Scientist: An arginine on the target, the bacterial endolytic peptidoglycan transglycosylase RlpA, meets all three CDR loops of this nanobody.

The target is: MQHIQKGLLLSLCLLLAACSSRYDESHGGSWRGYSETGYASYYADRYHGKKTASGERYRNNLNSAAHMELPFGSMVRVTNLANGKSVVVKVNDRGAFKNGRIIDLSKSAFSTIGNIREGIIKVKIEVL

The starting binder is: QVQLQESGGGLVQAGGSLRLSCAASGTISSIYMTGWYRQAPGKERELVASITSSGTIDYADSVKGRFTISRDNAKNTVYLQMNSLKPEDTAVYYCAVALWGSDRPLSEFLYWGQGTQVTVSS

In silico complex, binder last:
């Protein structure tokens, strides 16, 4: 328990030390300029029309995303690190991702920067 | 296994205040996000406010500036302070949680409380 809490607190403090001089103040004001590298996947077709955590409905053809922490409504540039292609998405959902995944993209957004058959791509995200 | 107990609903006149509570028990370390949702008769359920385990807060536009979500970690309780209440805030209010470990969008995997009625009379 203490190791998990210390590990979580240290991870939070290290991320929040990078983001905490900005995170504590920026969460009150802005996430602008926040960036993160990790993996992206996309929504399965069965989610089309279903409500997201924000209450908006997910649409395959709109450029939206799920993120663990970014406020709903955040505009995020997502860049595929393998090919340099990018797309801008609106965060309207939540996901408690693991294994280095940081974002799930709408099908249209993923297709803009990668091939659906890849399933997972390495990305950099930047809050606008 | 997370269990949620909501309280604090009731009847209040327009302009009044209520504070809703959502007490969590069980495997509470697994909670990633707690949200308050509401459903008025004949309408779809909508997000009112949410807070993540790291403290990120979101509000529906219709309640910004009037409602405040907060968390008391010592009591494992999330509160919704509702000020300047309006008749259109009348609804059943639900507490819901999402747990760590999901690989997909969480809209289908919320665990819901039983709901508490809020009625705002004019």
């Amino acid at each position: 328990m203490q190791h998990i809490q210390k590990g979580l607190l240290l991870s939070l403090c290290l991320l929040l030390a990078a983001c905490s001089s900005r995170y504590d103040e920026s969460h009150g004001g802005s996430w602008r300029g926040y960036s993160e590298t990790g993996y992206a996947s996309y929504y399965a077709d069965r989610y089309h029309g279903k409500k997201t955590a924000s209450g908006e409905r997910y649409r395959n053809n709109l450029n939206s995303a799920a993120h663990m922490e970014l406020p709903f409504g955040s505009m995020v540039r997502v860049t595929n690190l393998a090919n340099g292609k990018s797309v801008v998405v609106k965060v309207n959902d939540r996901g408690a991702f693991k294994n280095g995944r940081i974002i799930d993209l709408s099908k249209s957004a993923f297709s803009t920067i990668g091939n659906i058959r890849e399933g997972i791509i390495k990305v950099k995200i930047e809050v606008l | 296994q997370v269990q949620l107990q909501e309280s604090g609903g009731g009847l209040v006149q327009a302009g009044g205040s209520l504070r809703l509570s959502c007490a969590a028990s069980g495997t509470i370390s697994s909670i990633y996000m707690t949200g308050w949702y509401r459903q008025a008769p004949g309408k779809e359920r909508e997000l009112v406010a949410s807070i993540t385990s790291s403290g990120t807060i979101d509000y529906a536009d219709s309640v910004k500036g009037r409602f405040t979500i907060s968390r008391d970690n010592a009591k494992n309780t999330v509160y919704l302070q509702m000020n300047s209440l309006k008749p259109e805030d009348t609804a059943v209010y639900y507490c819901a949680v999402a747990l760590w470990g999901s690989d997909r969008p969480l809209s289908e995997f919320l665990y819901w409380g039983q709901g508490t009625q809020v009625t705002v009379s004019s």

Colleague: That is Arg94, numbering sequentially along each chain. The structures and outcomes here are all computed predictions, untested by experiment.

Scientist: What does Met33Phe do in the binder's CDR1, where methionine rests against that arginine?

Colleague: The modelled interaction gets much stronger, and this becomes the baseline. Phe33 keeps target Arg94 and adds Ala53, probably filling the space better. Binder Asp103 also gains bonds to target Ala96, Lys98 and Arg101.

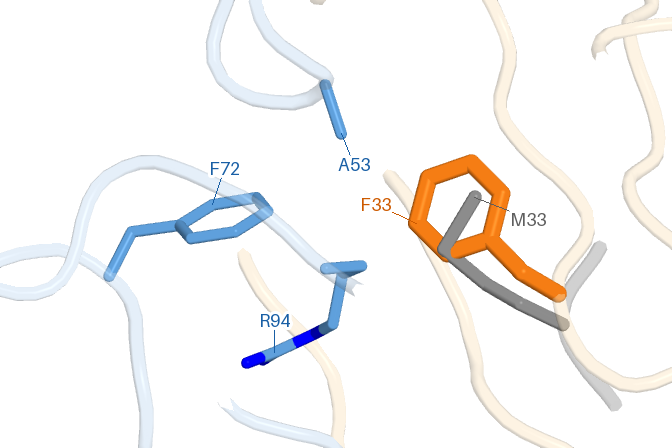
Met33Phe beside target Ala53, Phe72 and Arg94, with the old side chain gray, the new orange and target residues blue. Dashes in these pictures mark polar contacts in a single prediction; the text counts only contacts that most of the models share.

Scientist: And Tyr32Asn? The tyrosine covers target Met68, Arg94, Gly95 and Ala96, and hydrogen-bonds to Met68's backbone.

Colleague: The predicted interaction is far weaker, with no reliable placement of the binder. Asparagine is probably too small to replace the ring.

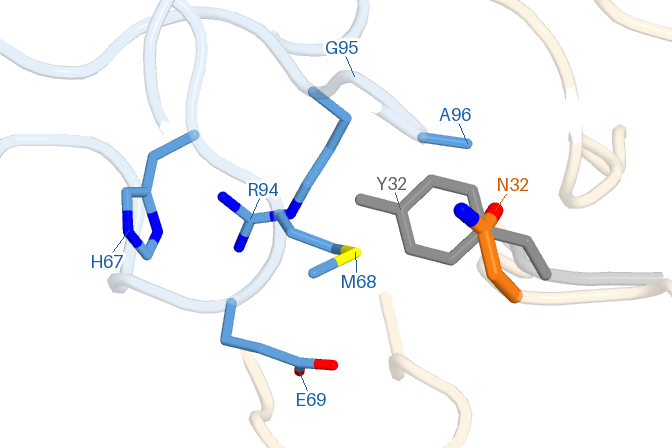
Tyr32Asn among target Met68, Arg94, Gly95 and Ala96.

Scientist: What about Phe33Trp, at the ring touching target Ala53 and Arg94?

Colleague: That greatly weakens the modelled interaction and leaves the pose uncertain. A space that accepts methionine and phenylalanine may be too tight for tryptophan.

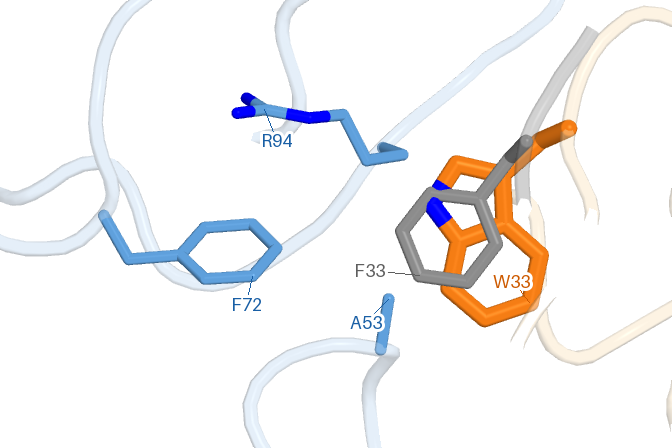
Phe33Trp beside target Ala53, Phe72 and Arg94.

Scientist: In CDR2, binder Thr52 touches and hydrogen-bonds to target Glu69. How does Thr52Ser fare?

Colleague: The computed interaction is much weaker, without a dependable pose. Serine retains the hydroxyl, so threonine's methyl may supply packing or orient the bond.

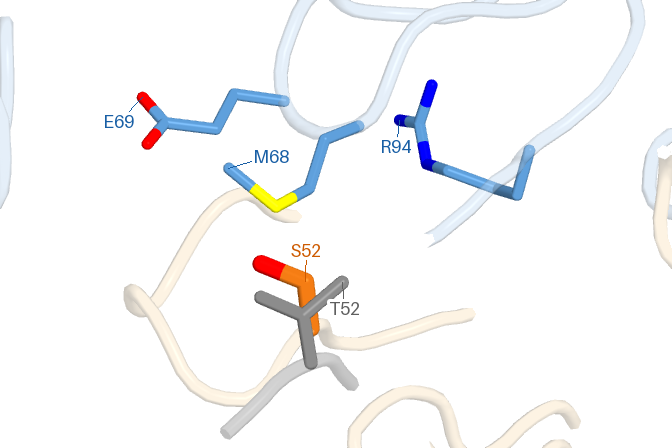
Thr52Ser near target Met68, Glu69 and Arg94.

Scientist: In CDR3, binder Gly101 only grazes target Ala96 and Lys98. What happens with Gly101Tyr?

Colleague: The modelled interaction weakens sharply. No convincing arrangement emerges; perhaps the loop cannot accommodate a bulky side chain.

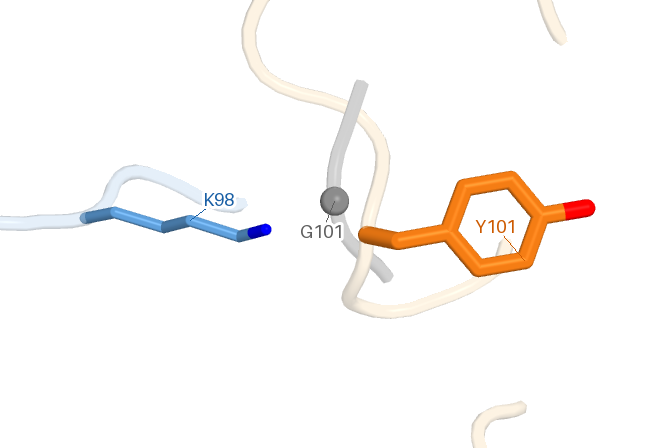
Gly101Tyr beside target Lys98.

Scientist: And Gly101Asp, at that same glycine?

Colleague: Predicted strength is about the same, so the baseline keeps glycine. Aspartate just brushes target Lys98, suggesting that a smaller side chain fits but adds little.

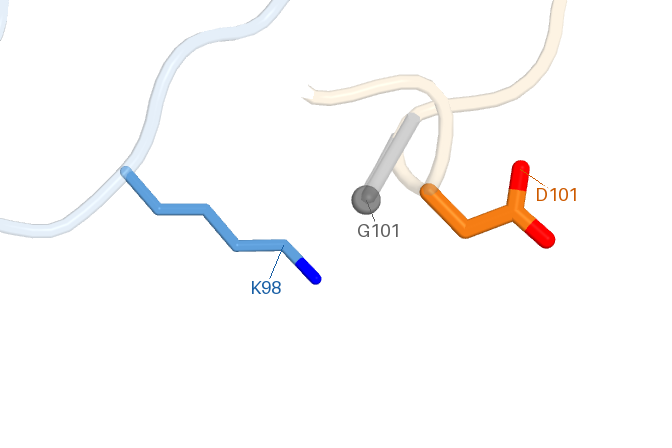
Gly101Asp beside target Lys98.

Scientist: Binder Arg104 sits near another positive charge, target Arg46. What does Arg104Gln do?

Colleague: It strengthens the modelled interaction and joins the baseline. Gln104 hydrogen-bonds to target Arg46 and Tyr47, apparently exchanging repulsion for favorable polar contacts.

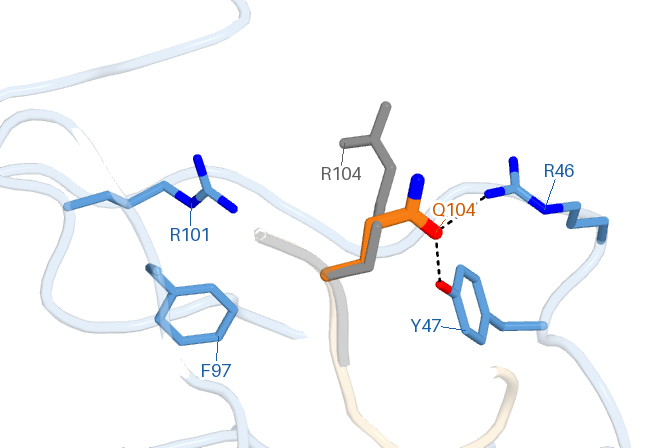
Arg104Gln near target Arg46 and Tyr47.

Scientist: How about Ser53Asn, Ala98Leu and Trp100Tyr together? Binder Ser53 in CDR2 and Ala98 in CDR3 lack consistent contacts, while Trp100 lies against target Met68 and Ala96.

Colleague: This mutant's predicted interaction is far weaker. Binder Leu98 reaches target Arg94 and binder Asn53 stays unengaged, while the tyrosine keeps only target Met68. CDR3 also loses hydrogen bonds to target Lys98 and Arg46. The loop may be disturbed, but no single mutation can be blamed.

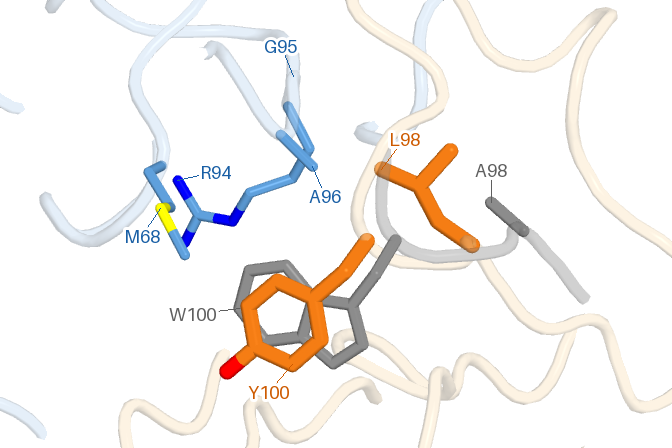
Trp100Tyr and Ala98Leu near target Met68, Arg94 and Ala96.

Scientist: Binder Ser54, in CDR2, hydrogen-bonds to target Glu69. What follows from Ser54Asp?

Colleague: The modelled interaction gets weaker. Aspartate touches the glutamate without that bond, and their negative charges probably repel.

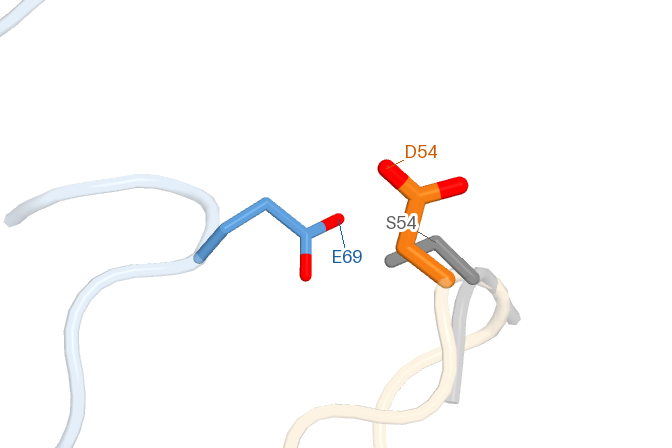
Ser54Asp beside target Glu69.

Scientist: And Asp103Gly? This CDR3 aspartate forms a salt bridge with target Arg101, leans on Lys98, and hydrogen-bonds to both and to Ala96.

Colleague: A weaker interaction is predicted. Backbone bonds to target Ala96 and Arg101 survive, but the salt bridge and Lys98 contacts go, and neighboring binder residues lose bonds to target Lys98 and Arg46. The aspartate seems to anchor the loop.

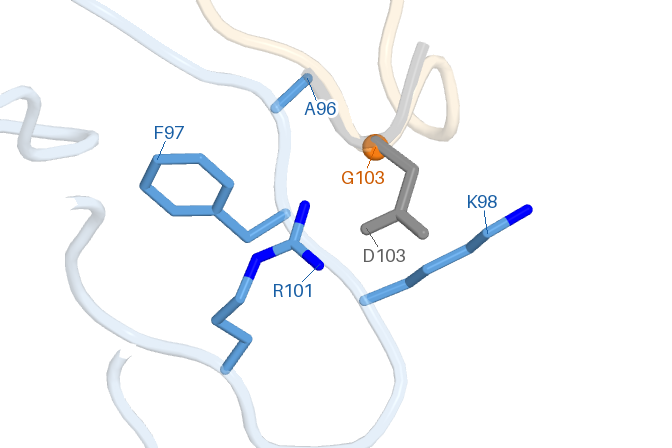
Asp103Gly near target Ala96, Lys98 and Arg101.

Scientist: What about Ser54Gly, Trp100Tyr and Leu106Phe? The serine bonds to target Glu69, and the tryptophan covers target Met68 and Ala96. The CDR3 leucine touches target Ala53, Arg94 and Gly95, pairing backbones with Arg94.

Colleague: The modelled interaction gets stronger, and all three enter the baseline. The glycine's backbone bonds to target Glu69, and the tyrosine retains both partners. The phenylalanine keeps the backbone pairing and meets target Thr52, Ala53 and Arg94. CDR2 gains packing on target Arg94 and Pro71, though binder Tyr32 loses its bond to target Met68. Better packing may explain the gain, but the credit belongs to the set.

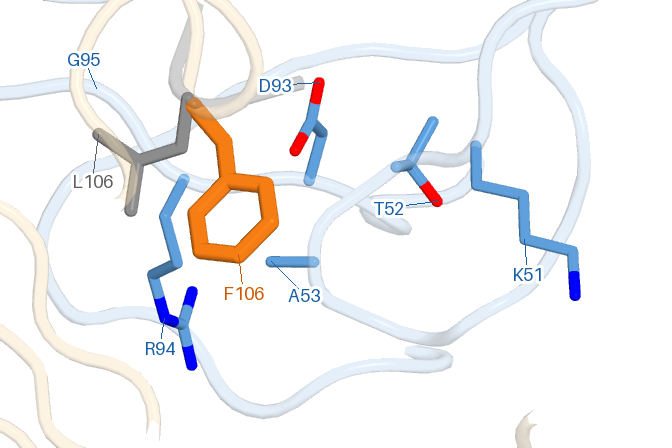
Leu106Phe beside target Thr52, Ala53 and Arg94.

Scientist: Suppose Tyr32Asn, Ala98Leu and Asp103Gly come together. The tyrosine covers its usual patch, now bonding to target Gly95's backbone; the alanine has no regular partner; the aspartate holds target Lys98 and Arg101.

Colleague: The computed interaction weakens. The asparagine keeps only the Gly95 bond, and the glycine only a backbone bond to target Arg101, while the leucine reaches target Arg94 and Gly95. Losing the ring and salt bridge probably outweighs the added packing.

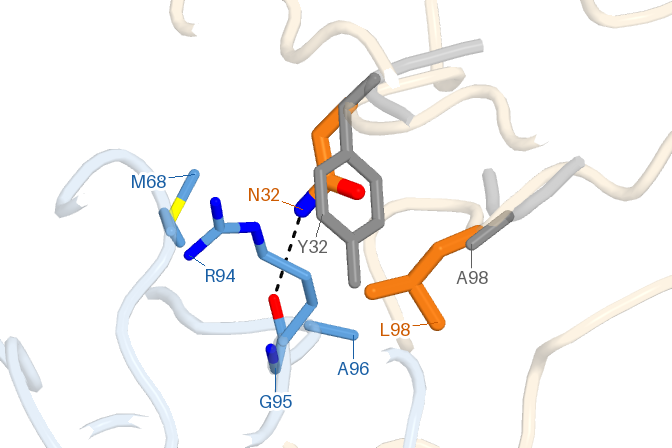
Tyr32Asn and Ala98Leu near target Met68, Arg94 and Gly95.

Scientist: What does Asp103Gly alone do on this baseline, with the same partners, target Lys98 and Arg101?

Colleague: Here the modelled interaction is much weaker. The binder shifts, the glycine makes no lasting contact, and binder Phe33 loses target Ala53. That again suggests an anchoring role for aspartate.

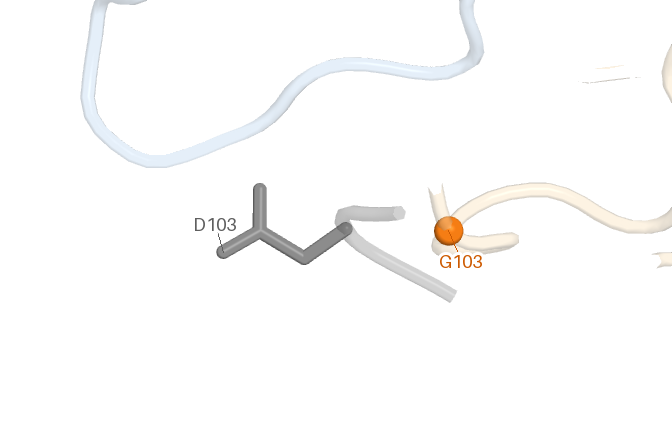
Asp103Gly, with the old binder laid onto the new pose.

Scientist: And Tyr32Asn alone, at the ring over target Met68, Arg94, Gly95 and Ala96?

Colleague: It makes the predicted interaction far weaker. The bond to target Gly95 remains, but the ring's packing disappears, and other binder residues lose contacts with target Ala53, Ala96 and Lys98. The hydrogen bond appears insufficient without the ring.

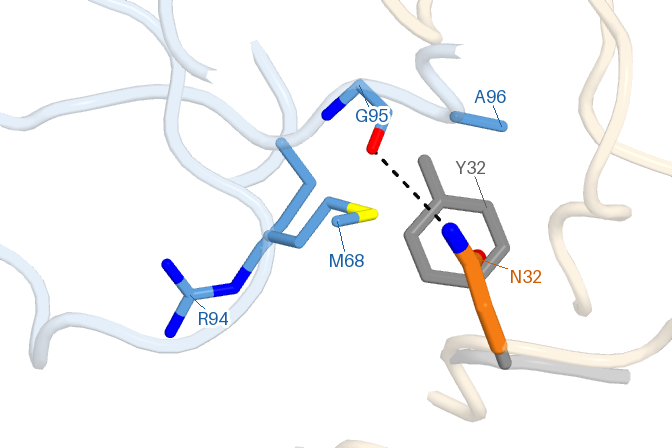
Tyr32Asn among target Met68, Arg94, Gly95 and Ala96.

Scientist: How do Ser53Asn, Ala98Leu and Asp103Gly combine? The serine skims target Glu69, the alanine is unengaged, and the aspartate holds target Lys98 and Arg101.

Colleague: The modelled interaction comes out weaker. The asparagine still skims target Glu69, the leucine covers target Arg94, Gly95 and Ala96, and CDR3 gains backbone bonds to target Ala96, but the salt bridge is gone. Both triple mutants containing Leu98 and Gly103 lose less than Asp103Gly alone on this baseline, so leucine may partly compensate, though it is never isolated.

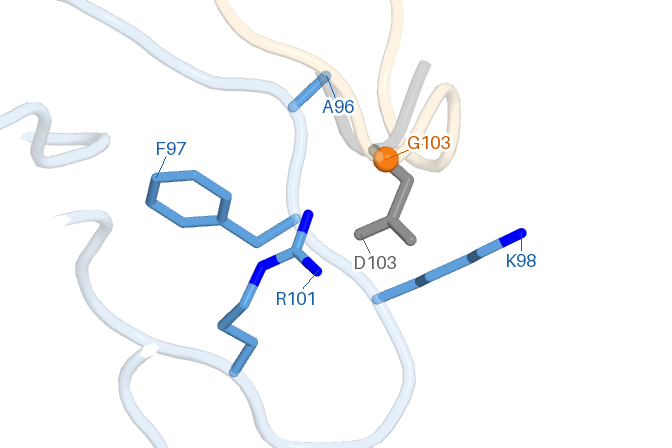
Asp103Gly near target Ala96, Lys98 and Arg101.

Scientist: What about Gly54His, Tyr100Ala and Gly101Ile? The glycines' backbones bond to target Glu69 and Lys98 respectively, and the tyrosine rests on target Met68 and Ala96.

Colleague: A much weaker interaction is predicted. The histidine touches and bonds to target Glu69, and the isoleucine keeps the backbone bond, but the alanine hardly reaches target Ala96 and Lys98. Binder Thr52 also loses target Arg94. The missing ring, added bulk, or both could be responsible.

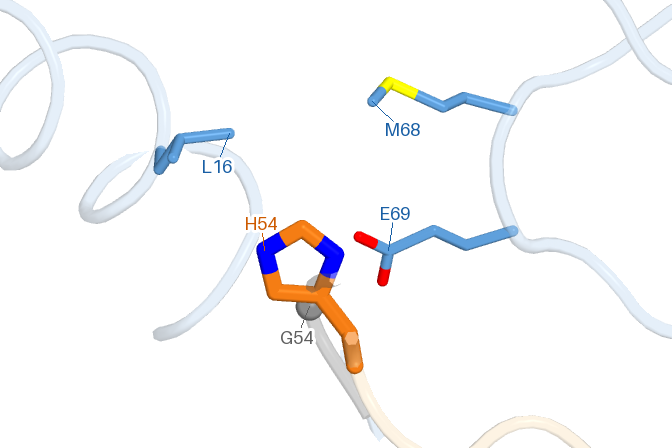
Gly54His near target Leu16, Met68 and Glu69.

Scientist: Which design is best overall?

Colleague: The one carrying Met33Phe, Ser54Gly, Trp100Tyr, Arg104Gln and Leu106Phe. Its modelled interaction is much stronger than the starting binder's, and its interface is confidently predicted.

Its sequence is: QVQLQESGGGLVQAGGSLRLSCAASGTISSIYFTGWYRQAPGKERELVASITSGGTIDYADSVKGRFTISRDNAKNTVYLQMNSLKPEDTAVYYCAVALYGSDQPFSEFLYWGQGTQVTVSS

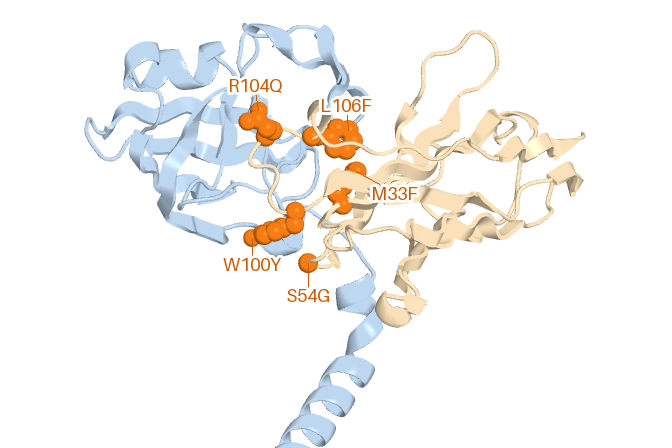
The whole final complex, with the target pale blue, the binder pale orange and side chains differing from the start as orange spheres.

Scientist: So what does this target want from a binder?

Colleague: The predictions favor aromatic packing around target Arg94 and Met68, with tyrosine at binder position 32 and phenylalanine at 33. Binder Tyr100 and Phe106 extend that packing, though their benefit appears only together with Gly54. Among polar residues, they favor binder Thr52 against target Glu69, an acidic binder Asp103 against target Arg101, and a neutral binder Gln104 near target Arg46 and Tyr47.

Other predicted contacts persist without being varied: binder Asp58 pairs with target Arg94, binder Thr56 bonds to target Glu69, and the binder's framework Glu44 forms salt bridges with target Lys51 and Arg57.

In the binder, the predictions argue against removing the ring at 32, tryptophan at 33, serine at 52, negative charge at 54, bulk at 101, glycine at 103 and positive charge at 104.